Side-chain swaps in a nanobody against a DUF1971 protein

The target was a DUF1971 domain-containing protein from Qipengyuania mesophila, possibly a single domain of it: MNAARLETYRTIGPFDERTLPQGLLKEHRLKAGCWGRLDMIAGEVLLVWDDGNGAPVRLGEGDIAVIPPARPHHLEPQCAFSLSIAFQHQF

The starting nanobody, numbered sequentially like the target, was: QVQLQESGGGLVQAGGSLRLSCAASGNIGGIVRMGWYRQAPGKEREFVAGIEDDDTNFADSVKGRFTISRDNAKNTVYLQMNSLKPEDTAVYYCAAFDYEEMEWYWGQGTQVTVSS

The two are predicted to dock like this:
Amino acid sequence: MNAARLETYRTIGPFDERTLPQGLLKEHRLKAGCWGRLDMIAGEVLLVWDDGNGAPVRLGEGDIAVIPPARPHHLEPQCAFSLSIAFQHQF
Amino acid sequence: QVQLQESGGGLVQAGGSLRLSCAASGNIGGIVRMGWYRQAPGKEREFVAGIEDDDTNFADSVKGRFTISRDNAKNTVYLQMNSLKPEDTAVYYCAAFDYEEMEWYWGQGTQVTVSS
């Protein structure tokens, strides 16, 4: 796979503890062809891979994580937080 | 596609109550989280209340006055608004999050006006 040429087609958020859809705190996955870009605005969450392949990713203020299509994962808030999520596709 | 239809808005005196309803239809299999937002003239849309499974949460400005409930058989969510204040005057929007598409769907809104 060459370096991804990703284009954002939708952004949701920003979210805090009250507004983040709770299903994102449980195992889920993005559909085929869809990448997620998680932008941390404040606080701290863990991005946990639920496929047994890789350590949790600690995300604090200003951190970015990219979630590939179809990979099972969930978020674990560590404190009060704010984050945004962009959905991307290859072009 | 998900369609959301709000009802129950209107004019009420301060201290009064209203119950809003939002019926979801269409491809609702991915809809688990629903809720209410509101937008007053000249202000940005703000969160009011949300329900996901049995969990509920509220904006601080409405805690203790508003409750939210859901009838899964009718795919309908309700916002019971008690002890209404003029500051609650706004267009109230139903929102639903579709986990399959990772997308919010919005109703067209229902006006709530609280007079003193």

The site centred on target residues Arg18 to Leu24, a loop running into a helix, with hydrophobic Ile12, Phe15 and Phe87 and basic Arg10, Lys26 and Lys31 around it. The nanobody reached it with all three CDR loops and part of its framework. All structures and outcomes here were computed, and none was tested experimentally. Each round swapped nanobody residues in the best design so far and was compared with it.

The first round changed glutamate 52 and asparagine 57, both in CDR2, to isoleucine, and computed binding fell sharply. No reliable complex was modelled. Glu52 had hydrogen-bonded to the backbone of target Gln22 and Gly23, which an isoleucine side chain cannot do, although the loss of Asn57 against target Arg18 may also have mattered.

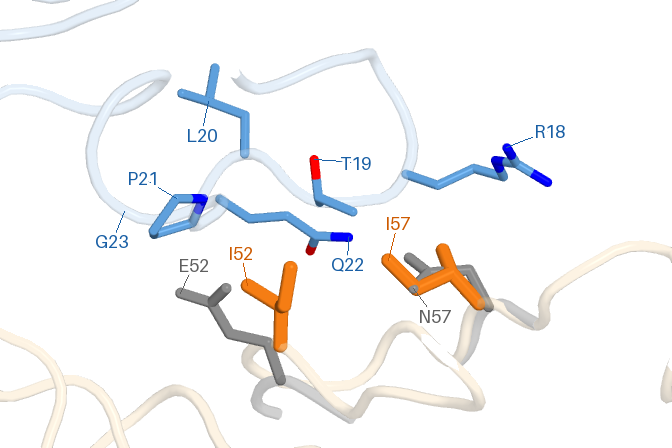
Isoleucines 52 and 57 overlaid on the earlier pose near target Arg18 to Gly23, with old side chains gray, new ones orange and the target blue. Here and below, any dashes link polar atoms that lie close in one sampled model; the description keeps to bonds found in a majority of the models.

Swapping asparagine 57 to tyrosine alone was predicted to be beneficial, and was kept. Asparagine had lain against target Arg18, whereas tyrosine reached both Arg18 and Gln22. A broad ring suits such long side chains, and this apparently outweighed a lost contact between nanobody Arg33 and target Pro21.

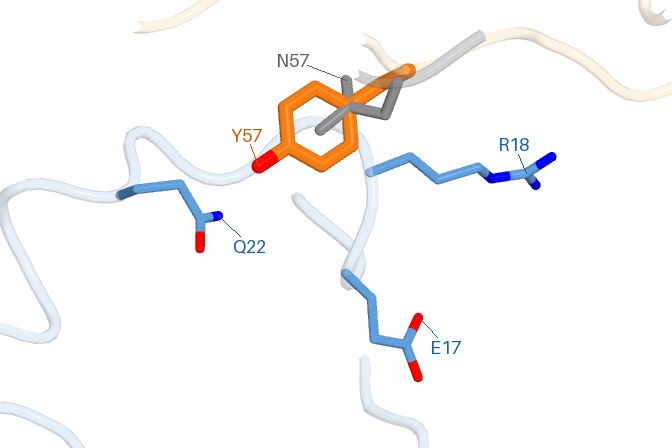
Asparagine 57 to tyrosine, beside target Arg18 and Gln22.

Arginine 33 to tryptophan in CDR1, with aspartate 53 to glutamate in CDR2, was predicted to be highly deleterious and gave no dependable pose. Arg33 had hydrogen-bonded to the backbone of target Arg18 and Leu20, while Asp53 only grazed target Lys26. Replacing a flexible, multiple hydrogen-bond donor with a rigid ring was the likelier cause.

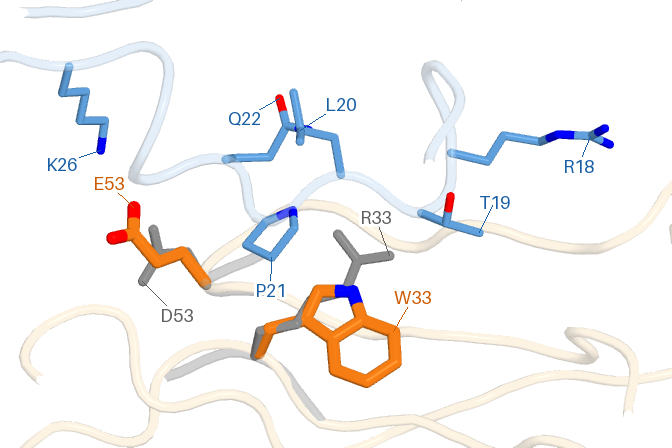
Arginine 33 to tryptophan and aspartate 53 to glutamate, overlaid on the earlier pose near target Arg18, Leu20 and Lys26.

Computed binding dropped steeply with arginine 33 to glutamate and, in CDR3, tyrosine 99 to phenylalanine. The placement became uncertain. Glutamate cannot donate to backbone carbonyls as arginine does, and phenylalanine lacks the hydroxyl with which Tyr99 could bond to the backbone of target Gln22 and Gly23. The two effects were not separated.

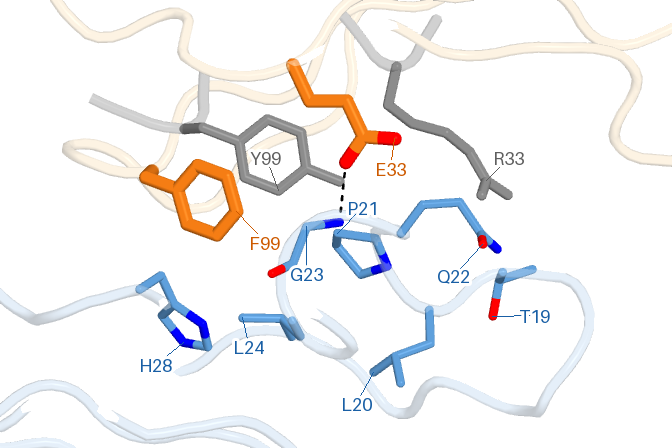
Arginine 33 to glutamate and tyrosine 99 to phenylalanine, near target Thr19 to Leu24.

The next round combined glutamate 52 to aspartate, aspartate 53 to glutamate, tyrosine 99 to aspartate and tryptophan 104 to tyrosine. It was far inferior by the score, without a credible pose. Asp52 may have been too short to reach the target backbone, Asp99 put charge where a ring had covered target Pro21, and Tyr104 offered less surface to target Ile12 and Phe15.

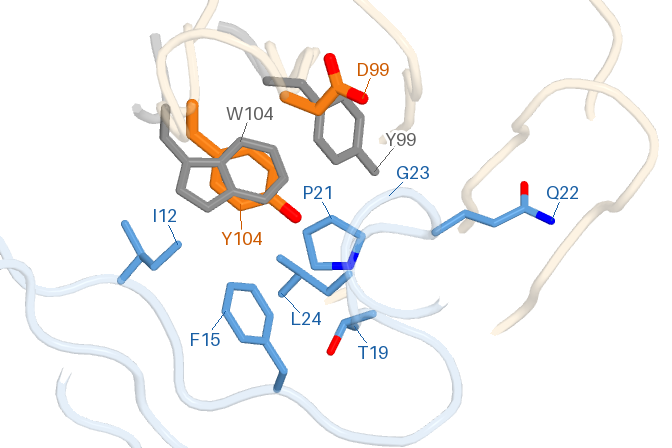
Tyrosine 99 to aspartate and tryptophan 104 to tyrosine, near target Ile12, Phe15 and Pro21.

Arginine 33 to alanine with tyrosine 57 to threonine was predicted to bind much more weakly, and the model found no convincing arrangement. Both swaps shortened side chains, presumably costing the backbone bonds of Arg33 and the cover Tyr57 gave target Arg18 and Gln22.

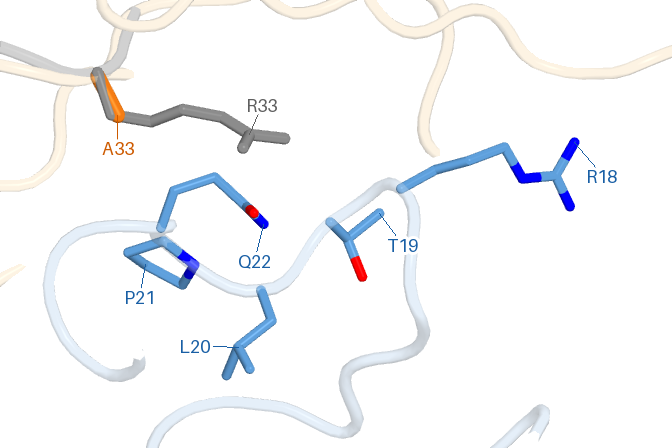
Arginine 33 to alanine, overlaid on the earlier pose near target Arg18 to Gln22.

Glutamate 52 to isoleucine with glutamate 100 to tryptophan was predicted to be very harmful, again leaving the pose unresolved. Glu100, in CDR3, had only brushed target Lys31, so suspicion fell mainly on losing the backbone bonds of Glu52.

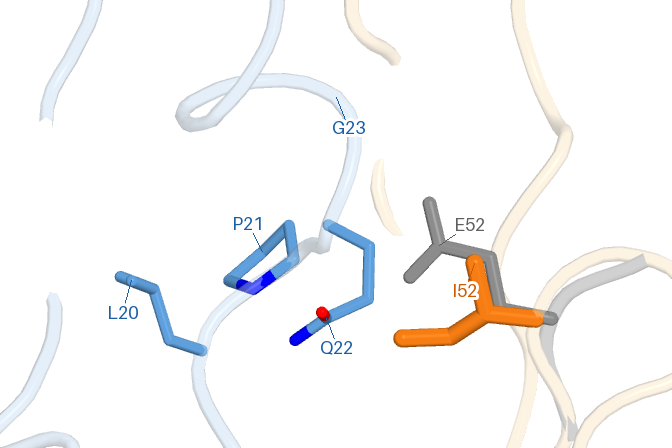
Glutamate 52 to isoleucine, overlaid on the earlier pose near target Gln22 and Gly23.

Phenylalanine 58 to tyrosine with tryptophan 104 to phenylalanine was superior by the score, and both were carried forward. Position 58, in CDR2, kept its backbone hydrogen bond to target Arg18, and Phe104 in CDR3 still sat against target Ile12 and Phe15. Nanobody Arg33 regained target Pro21, but such similar contacts did little to explain the gain.

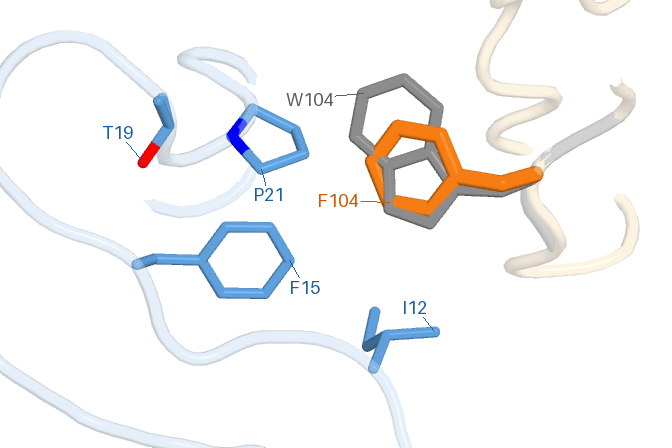
Tryptophan 104 to phenylalanine, beside target Ile12 and Phe15.

With arginine 33 to serine and tyrosine 57 to aspartate, computed binding went far down and no trustworthy complex emerged. Serine was probably too short to bond to the target loop, and aspartate, though opposite in charge to target Arg18, lacked the ring that had covered it.

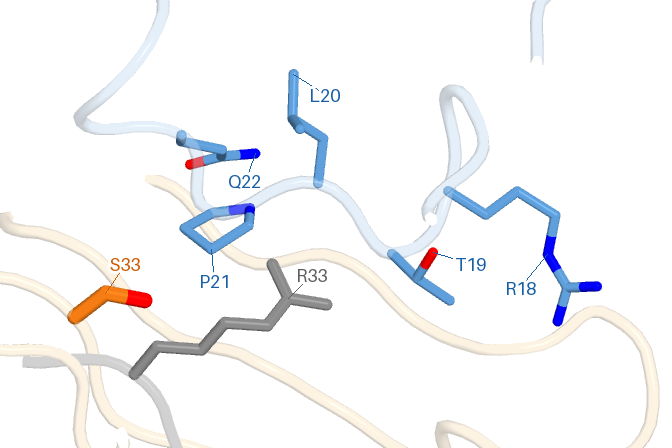
Arginine 33 to serine, near target Arg18 to Gln22.

Reverting tyrosine 57 to asparagine and phenylalanine 104 to tryptophan proved far inferior by the score. Asn57 held target Arg18 but lost Gln22, while Trp104 kept Ile12 and Phe15. This agreed with the earlier gain from tyrosine, although position 104 may have shared in the loss.

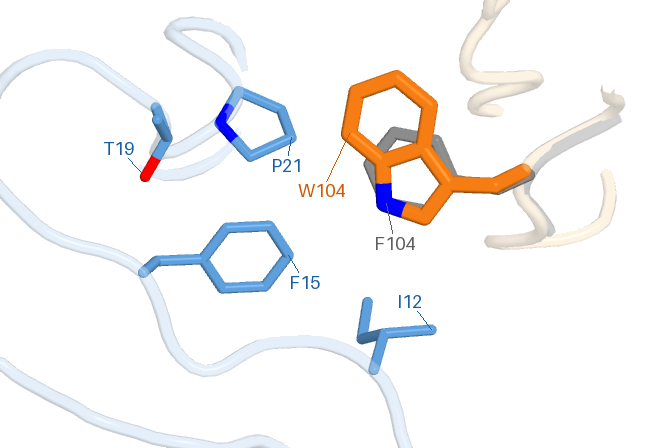
Phenylalanine 104 to tryptophan, beside target Ile12 and Phe15.

Aspartate 54 to glycine with tyrosine 99 to leucine was predicted to bind more tightly and became the best design so far. Position 54, in CDR2, had no persistent target contact either way. Leu99 touched target Gly23 but gave up Pro21 and the tyrosine's hydrogen bonds, so these were dispensable here. Nanobody Arg33 also lost Pro21, but Asp53 formed a salt bridge with target Lys26, and Met102 gained target His28 and Leu30. The loops may have resettled, through either swap.

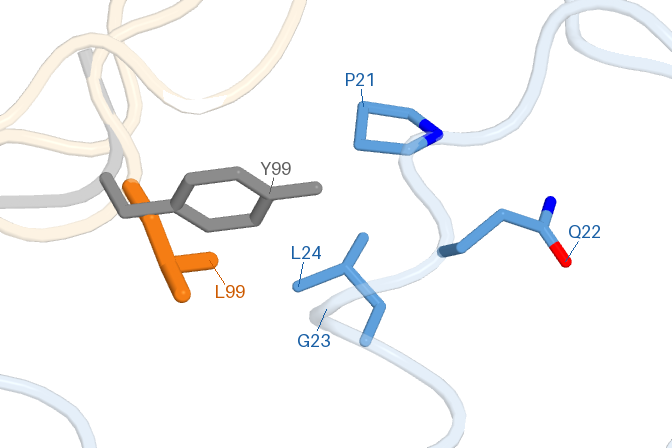
Tyrosine 99 to leucine, near target Pro21 to Leu24.

Glycine 29 to serine was predicted to be neutral and was not retained. Neither residue at this CDR1 position made lasting contact with the target.

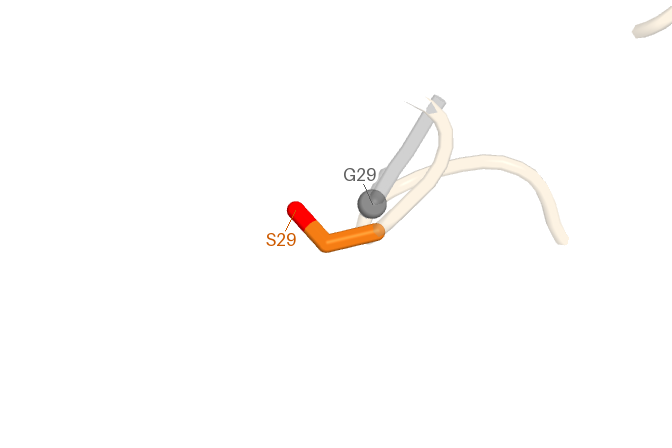
Glycine 29 to serine, with no target residue near enough to draw.

Glutamate 52 to leucine was predicted to be strongly deleterious, with no reliable pose. This swap isolated position 52. Leucine offers similar bulk against target Pro21 and Gln22 but no hydrogen-bond acceptor, suggesting that the bonds from the carboxylate to the backbone of Gln22 and Gly23 were what mattered.

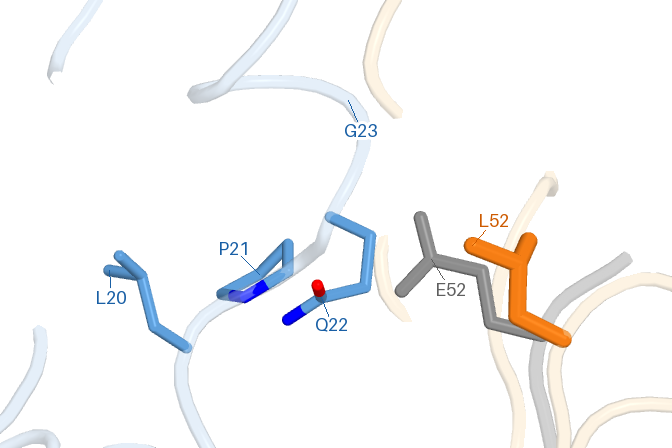
Glutamate 52 to leucine, overlaid on the earlier pose near target Pro21, Gln22 and Gly23.

Glycine 29 to serine, valine 32 to isoleucine, glutamate 101 to aspartate and glutamate 103 to tyrosine were together predicted to be helpful, and all were kept. In CDR1, Ser29 stayed clear of the target, Ile32 just reached target Pro21 and Gly23, and Arg33 recovered Pro21. In CDR3, Asp101 preserved the backbone bond to target Arg10 and the salt bridge to Lys31. Tyr103 lay against Arg10 without the former salt bridge, perhaps compensating through a cation–π interaction. Leu99 lost target Gly23 and Met102 lost His28. No single swap could be credited.

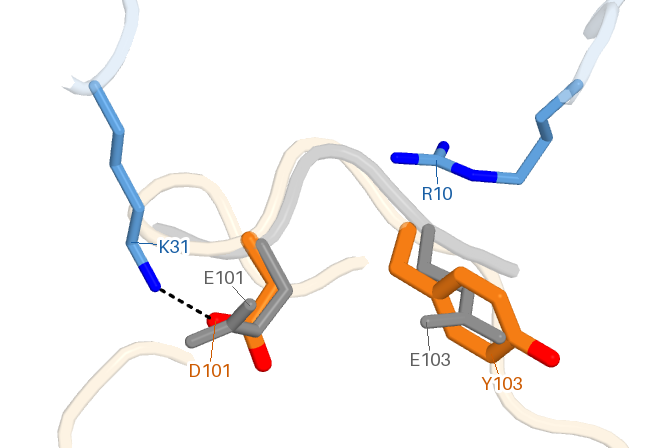
Glutamate 101 to aspartate and glutamate 103 to tyrosine, beside target Arg10 and Lys31.

Isoleucine 32 to valine, tyrosine 57 to asparagine, phenylalanine 97 to leucine and tyrosine 103 to leucine sent computed binding sharply down. The complex could not be placed with confidence. Three rings vanished together, from target Arg18 and Gln22, Pro21, and Arg10 respectively, which plausibly removed too much contact surface.

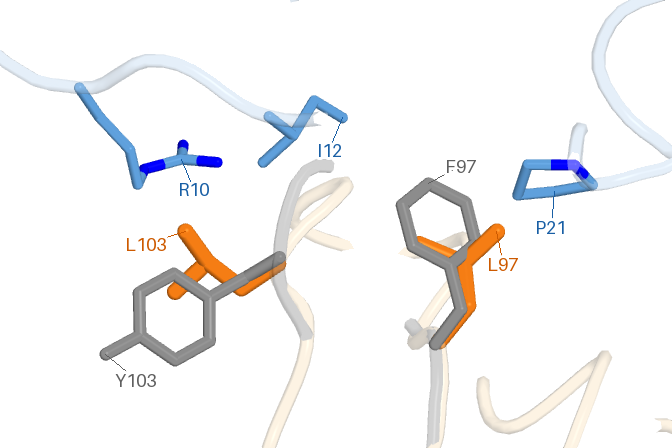
Phenylalanine 97 and tyrosine 103 to leucine, overlaid on the earlier pose near target Arg10, Ile12 and Pro21.

Leucine 99 to threonine with phenylalanine 104 to histidine was predicted to bind far more weakly. Thr99 lost a light touch on target Leu24, and His104 kept Phe15 but not Ile12 or Pro21, suggesting that polar residues suited this hydrophobic patch poorly. Nanobody Tyr58 and Asp60 also lost their bonds to target Arg18, and new contacts from Phe47, Phe97 and Glu100 did not compensate.

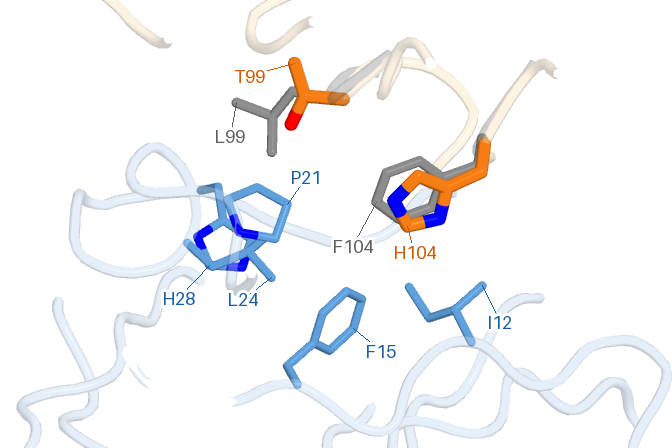
Leucine 99 to threonine and phenylalanine 104 to histidine, near target Ile12, Phe15, Pro21 and Leu24.

Aspartate 53 to phenylalanine was predicted to be harmful, though less severely. The salt bridge to target Lys26 disappeared and the ring found no stable partner, so the charge pair seemed useful.

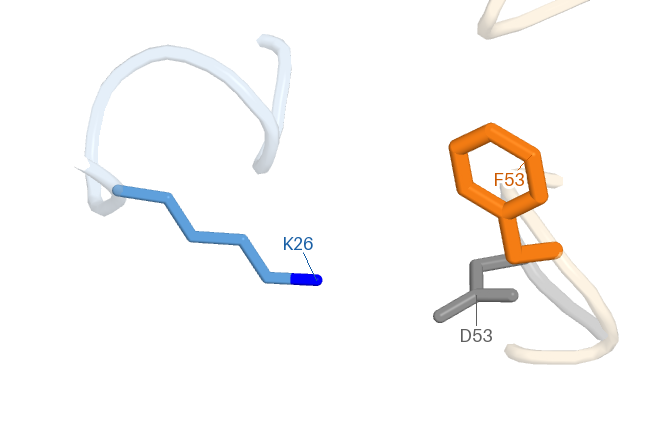
Aspartate 53 to phenylalanine, near target Lys26.

The best design overall, far superior to the start by the score and confidently modelled, carried Ser29, Ile32, Gly54, Tyr57, Tyr58, Leu99, Asp101, Tyr103 and Phe104: QVQLQESGGGLVQAGGSLRLSCAASGNISGIIRMGWYRQAPGKEREFVAGIEDGDTYYADSVKGRFTISRDNAKNTVYLQMNSLKPEDTAVYYCAAFDLEDMYFYWGQGTQVTVSS

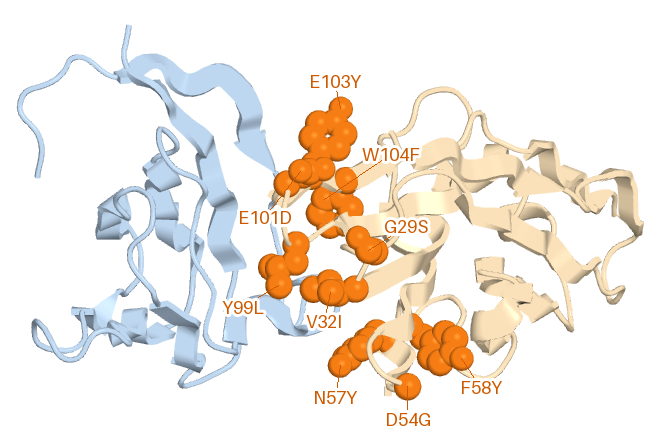
The final complex, with the target pale blue, the nanobody pale orange and changed side chains as orange spheres.

The predictions favored a binder that hydrogen-bonded to the target's exposed backbone, using Glu52 for Gln22 and Gly23 and Arg33 for Arg18 and Leu20, although Arg33 was never swapped alone. They favored aromatic rings against long polar side chains, with Tyr57 on target Arg18 and Gln22 and, less certainly, Tyr103 on Arg10. Hydrophobic Phe97, Met102 and Phe104 covered target Pro21, Ile12, Phe15, Leu24, Leu30 and Phe87, while acidic Asp53, Asp60 and Asp101 paired with target Lys26, Arg18 and Lys31. The predictions disfavored hydrophobic residues at 52 or 53, and combinations that replaced Arg33, shrank Tyr57, or put threonine at 99 with histidine at 104.